Engineer: A phenylalanine on a helix of the target sits between two helices of our minibinder. The target is an Immunity protein 35 domain-containing protein from Eubacteriales.

Target sequence: MEMLDFNTACEMAKKNLVKQEYKNGIDGIYDLGDKWLFFGRMFDIGVPDYGNTPITIDKDTGEIADYPLSDVDNFDRYYVAEEIRIPKEFEIVD

Starting binder: SLNRANREFGSLEEVLEELVEVGREIYKSVGDRAVRRFIRDAARVIRENPPGSEEVIETAYRLMRVLSQVTGDAEHRKRIRNLAKYLEKFTQ

The predicted pose of the binder on its target:
Amino acid sequence: MEMLDFNTACEMAKKNLVKQEYKNGIDGIYDLGDKWLFFGRMFDIGVPDYGNTPITIDKDTGEIADYPLSDVDNFDRYYVAEEIRIPKEFEIVD
Amino acid sequence: SLNRANREFGSLEEVLEELVEVGREIYKSVGDRAVRRFIRDAARVIRENPPGSEEVIETAYRLMRVLSQVTGDAEHRKRIRNLAKYLEKFTQ
């Protein structure tokens, strides 16, 4: 019916990221146009950190998908995208 | 400094030097042997060939994509984004 509310998207993204491996929640947000792109944060010191895949949430449908940055098309869209400030209620707090 | 993610670059050589340095930093945390080898080999290509060569530029983009995929560090990701913008600028 209507486009997904941004704060709702942040709640969905945090839940999804925390469920995966990113226990500390959202660590970056970008605007891909038709989707929001969300990075998670993992703080395990001394543990190898690789395979960090951000997720997208479709602004119209709310569909969540992985967005591997090793893909050339994904990377090309990502590095030119506008960064969105993480809302204060979703900022990682130490 | 604290604003390395917003660092300005005056030349392609400066961009490539910083990319190799970011690669070295991320390499320390990568466990996958094939990924570690790729990072090392890509850095070697960049260091040992003319900075403006097609091989170096292509390798630099591939390295940036791999590093962006494997790092868990927001500072590294932002630094790589900035490097990609400057690499495009200097190779247009």

What surrounds that residue?

Analyst: It is the target's F75, met by M64, R65 and S68 of binder helix 3 and I80 and A84 of helix 4. All structures and binding outcomes here are computational predictions, not measurements.

Engineer: What about R to Y at position 77 with E to D at position 88, both in helix 4?

Analyst: Predicted affinity decreases sharply. Binder R77 forms a salt bridge with target D27 and rests on target F39, while binder E88 hydrogen-bonds to target Y79. The variant has no reliable placement, and the paired edits leave the cause open. The starting design remains the incumbent.

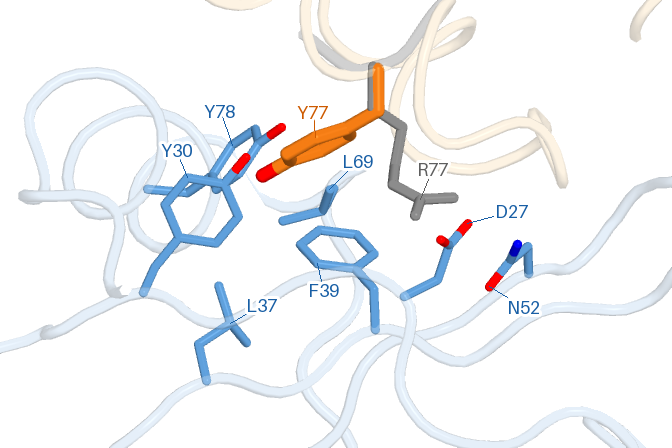
R to Y at position 77, overlaid on the earlier pose near target D27 and F39, with the old side chain gray, the new orange and target residues blue. These views use one predicted model apiece and draw its polar contacts as dashes; only those that persist from model to model count as bonds in the text.

Engineer: And K to R at position 78, in helix 4?

Analyst: It is predicted to bind better and becomes the incumbent. Arginine keeps lysine's salt bridge to target E83 and also lies against that residue, perhaps helped by its broad guanidinium group. The backbone of binder G72 gains a hydrogen bond to target R41.

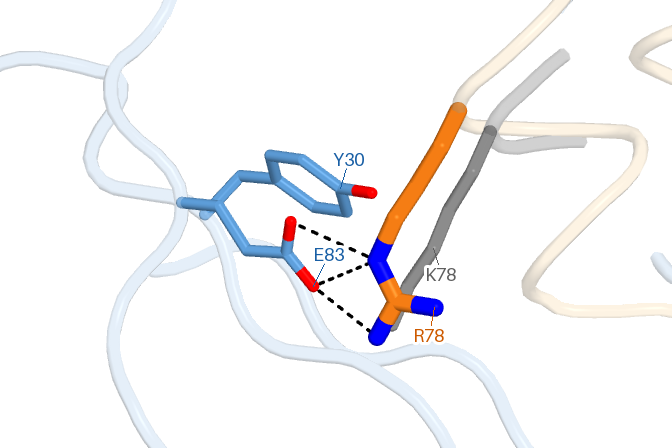
K to R at position 78, with target Y30 and E83.

Engineer: What does S to E at position 29 do, in helix 1?

Analyst: Predicted affinity is about the same, so serine stays. It only grazes the target loop at P48, D49 and Y50. The longer glutamate rests against P48, but that peripheral contact seems to add little.

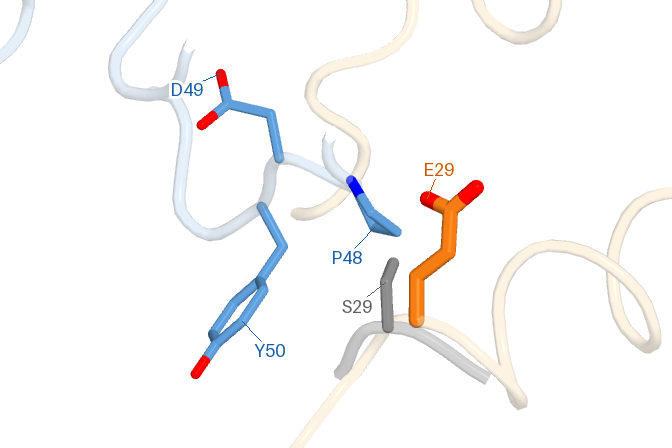
S to E at position 29, with target P48, D49 and Y50.

Engineer: How about R to K at position 65, in helix 3?

Analyst: That is predicted to weaken binding greatly, and the incumbent stands. Arginine covers target S70, V72 and F75, whereas lysine keeps the charge but misses V72. Binder M64 also loses target F75, and binder E88 its bond to target Y79. Binder Y61 gains target V72, F75 and D76, apparently without compensating.

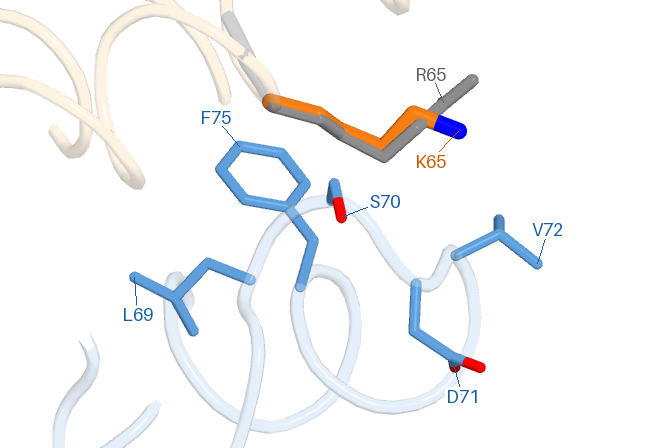
R to K at position 65, with target S70, V72 and F75.

Engineer: Take Q to D at position 69, in helix 3, with K to R at position 85, in helix 4.

Analyst: The pair is predicted to bind worse and is dropped. Binder Q69 hydrogen-bonds to target T53 and the backbones of N52 and L69; the shorter aspartate merely leans on target S70. Arginine at 85 keeps lysine's contact with target Y79 and adds a bond to its backbone. The lost bonds are the likelier cause, though neither edit is isolated.

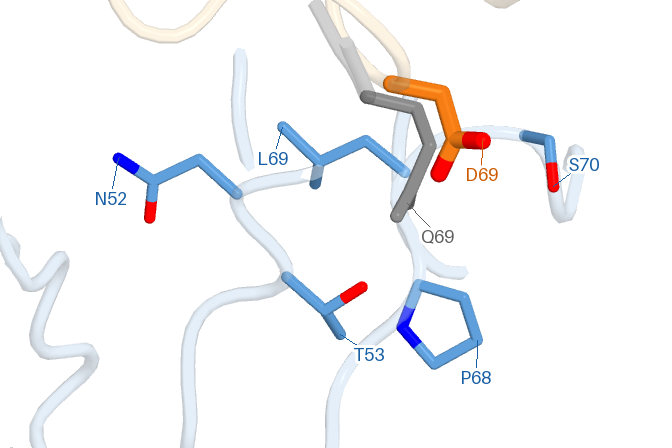
Q to D at position 69, with target N52, T53, L69 and S70.

Engineer: What of E to I at position 88?

Analyst: Predicted affinity hardly changes, and glutamate stays. Isoleucine cannot hydrogen-bond to target Y79 and scarcely reaches it. Binder Y61 meanwhile picks up target V72, F75 and D76, so either the bond matters little or those contacts offset it.

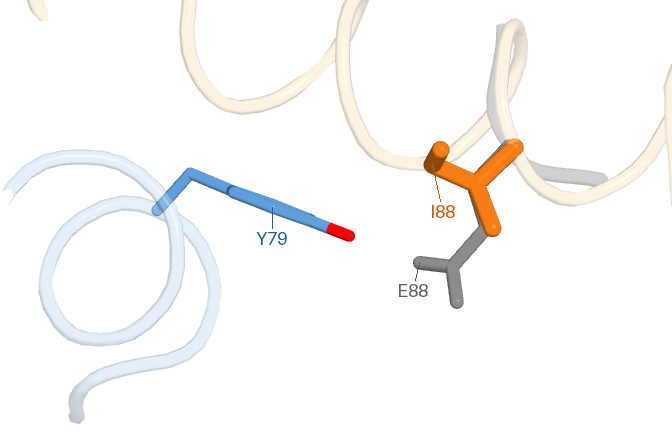
E to I at position 88, beside target Y79.

Engineer: Suppose helix 4 takes R to Y at position 81 and K to F at position 85.

Analyst: Predicted affinity is far lower, and neither is kept. Binder R81 lies against target Y30, Y78 and Y79 and hydrogen-bonds to the backbones of Y78, Y79 and A81; binder K85 rests on Y79. The variant has no dependable pose. Rigid rings may suit this aromatic patch poorly, and tyrosine cannot reproduce arginine's spread of donors, but the edits' effects cannot be separated.

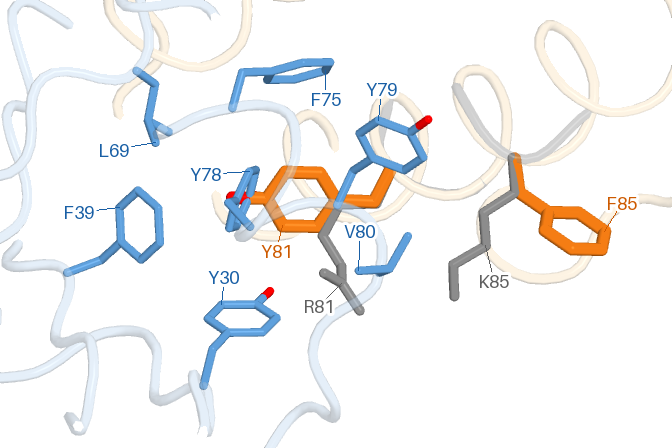
R to Y at position 81 and K to F at position 85, overlaid on the earlier pose near target Y30, Y78 and Y79.

Engineer: And R to K at position 65 together with K to A at position 85?

Analyst: This is predicted to bind much worse, so the incumbent holds. The original residues cover target S70, V72, F75 and Y79, while the variant cannot be placed with confidence. Lysine at 65 is already costly alone, so this says little about alanine at 85.

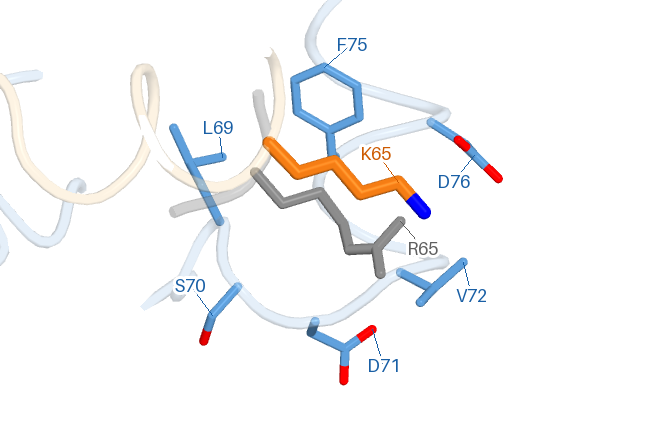
R to K at position 65, with target S70, V72, F75 and D76.

Engineer: What happens with R to N at position 77?

Analyst: Predicted affinity falls steeply, and arginine stays. It engages both the carboxylate and backbone of target D27 while lying on F39. No trustworthy pose emerges with asparagine, which is probably too short and lacks the charge for a salt bridge.

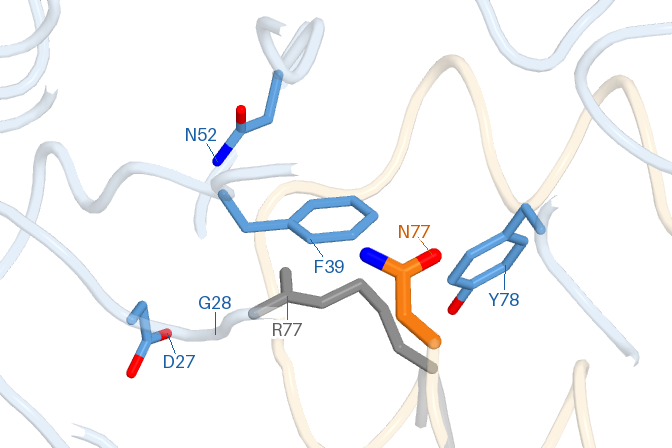
R to N at position 77, with target D27 and F39.

Engineer: What about E to D at position 88 alone?

Analyst: Predicted binding is essentially unchanged, as is the incumbent. The shorter aspartate gives up the hydrogen bond to target Y79, so that bond looks dispensable. This points to tyrosine at 77 as the problem in the first variant.

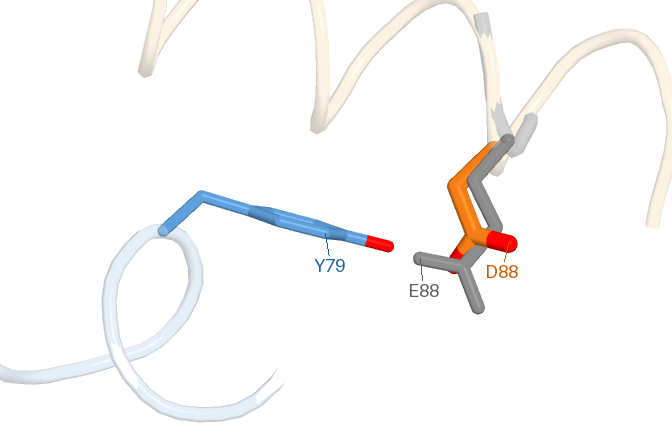
E to D at position 88, beside target Y79.

Engineer: And R to A at position 65?

Analyst: It is predicted to weaken binding and is set aside. Like lysine, alanine keeps target S70 and F75 but loses V72, suggesting that arginine's reach matters. Binder Y61 gains target Y79, and binder Q69 adds contacts with target N52 and L69. The contacts do not clearly explain why alanine costs less than lysine.

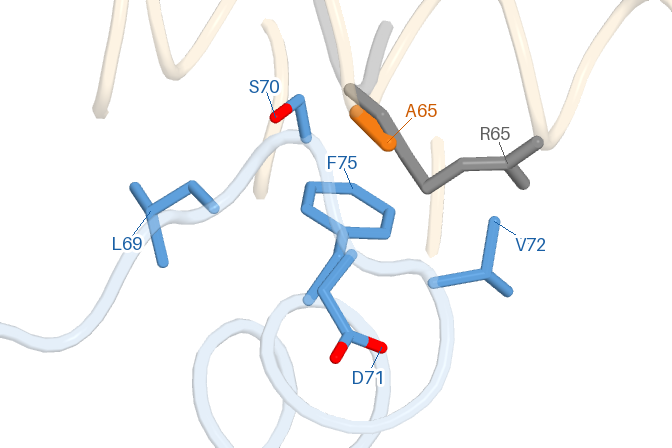
R to A at position 65, with target S70, V72 and F75.

Engineer: Consider Y to W at position 61, in helix 3, with A to K at position 74, in helix 4.

Analyst: Predicted affinity increases, making this the incumbent. Binder Y61 has no consistent contact, while the larger tryptophan lies against target F75 and Y79. Binder A74 only brushes target D27, while lysine forms a salt bridge with it. Either edit, or both, could supply the gain.

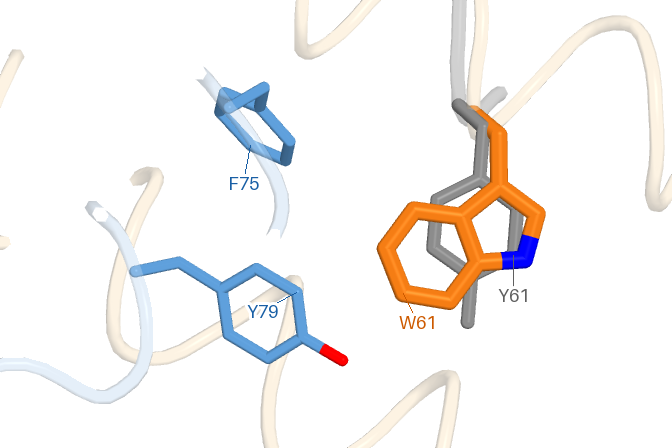
Y to W at position 61, with target F75 and Y79.

Engineer: How does K to I at position 85 fare?

Analyst: It is predicted to bind far worse, so lysine stays. Lysine's flexible chain rests along target Y79, and with isoleucine the pose becomes uncertain. Branching near the backbone or the lost charge may be responsible; hydrophobicity alone seems insufficient.

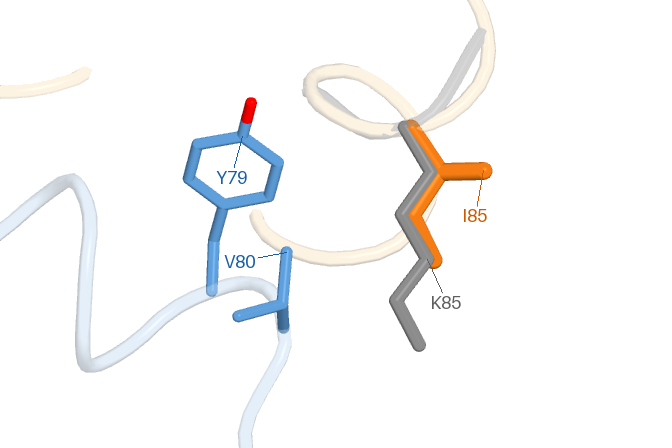
K to I at position 85, overlaid on the earlier pose near target Y79 and V80.

Engineer: And R to V at position 77?

Analyst: Predicted affinity is much lower, with no credible pose, and the incumbent stands. Valine has no way to make arginine's bonds to target D27 and less reach toward F39. Like tyrosine and asparagine, it suggests this spot needs a long, positive side chain.

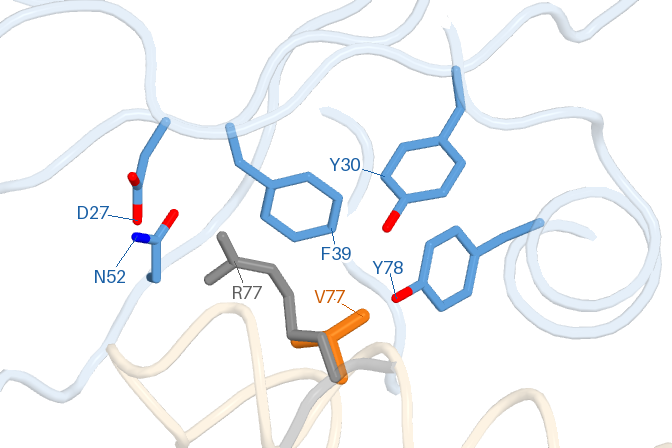
R to V at position 77, overlaid on the earlier pose near target D27 and F39.

Engineer: What about Q to E at position 69?

Analyst: Predicted affinity stays roughly level, and glutamine is retained. Glutamate keeps the bonds to target T53 and the L69 backbone, loses the one to N52, and gains contact with P68 and a bond to the S70 backbone. Negative charge is tolerated, so aspartate's trouble may be its shortness.

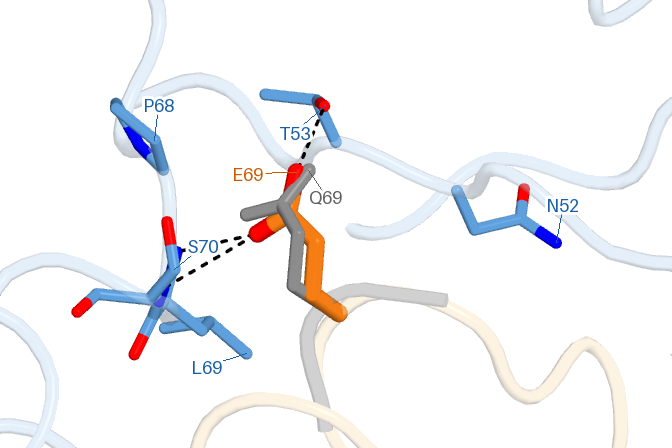
Q to E at position 69, with target T53, P68, L69 and S70.

Engineer: And W to Y at position 61 with G to Y at position 72, in the loop between helices 3 and 4?

Analyst: Together they are predicted to weaken binding, and neither is adopted. Tyrosine at 61 loses target F75 and barely meets Y79. At 72, tyrosine contacts target M42, V47, P48 and N52, but glycine's backbone bonds to target R41 and D49 disappear, as does binder V70's to target G51. Bulk may displace the loop, though the edit at 61 could also explain the decline.

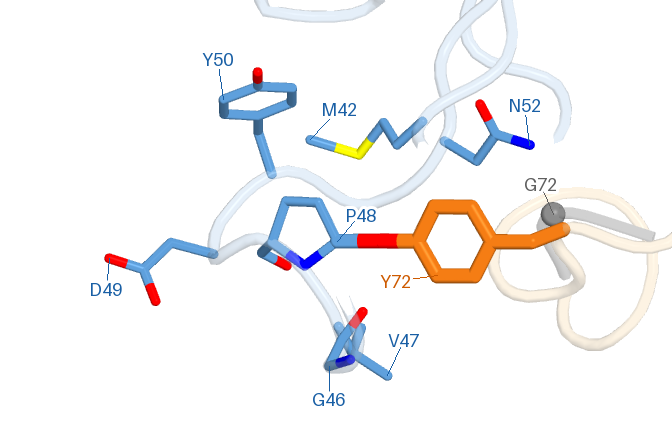
G to Y at position 72, with target M42, V47, P48, D49 and N52.

Engineer: Which design comes out best overall?

Analyst: The one carrying Y to W at position 61, A to K at position 74 and K to R at position 78. It is predicted to bind far better than the start, with a confidently modelled interface.

Final binder: SLNRANREFGSLEEVLEELVEVGREIYKSVGDRAVRRFIRDAARVIRENPPGSEEVIETAWRLMRVLSQVTGDKEHRRRIRNLAKYLEKFTQ

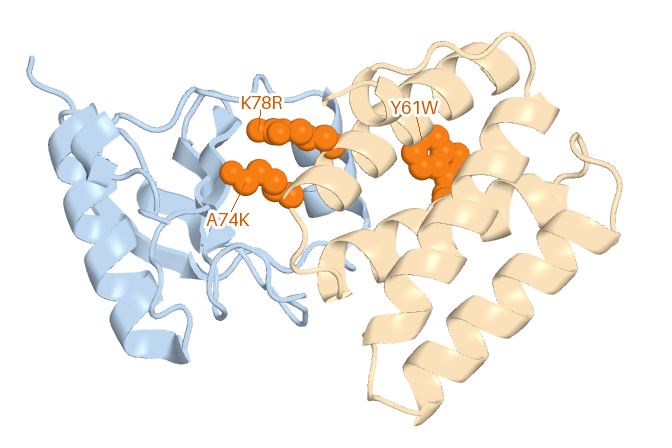
The final complex, with the target pale blue, the binder pale orange and side chains that differ from the start as orange spheres.

Engineer: What does this target want from a binder?

Analyst: The predictions favor long, positive side chains on helix 4: R77 for target D27 and F39, R78 for target E83, and K85 along target Y79. Binder R81 against the target's tyrosines also looks worth keeping. On helix 3, they favor R65 over target V72 and F75, and glutamine or glutamate at 69 to reach target T53. Binder W61 on the target's aromatic patch and K74 beside target D27 are favored as a pair.

Binder positions 29 and 88 tolerate the edits tried. The predictions argue against short or uncharged residues at 77, lysine or alanine at 65, and isoleucine at 85. More tentatively, they disfavor aspartate at 69, tyrosine at 81, and bulk at 72, where glycine's backbone bonds to the target.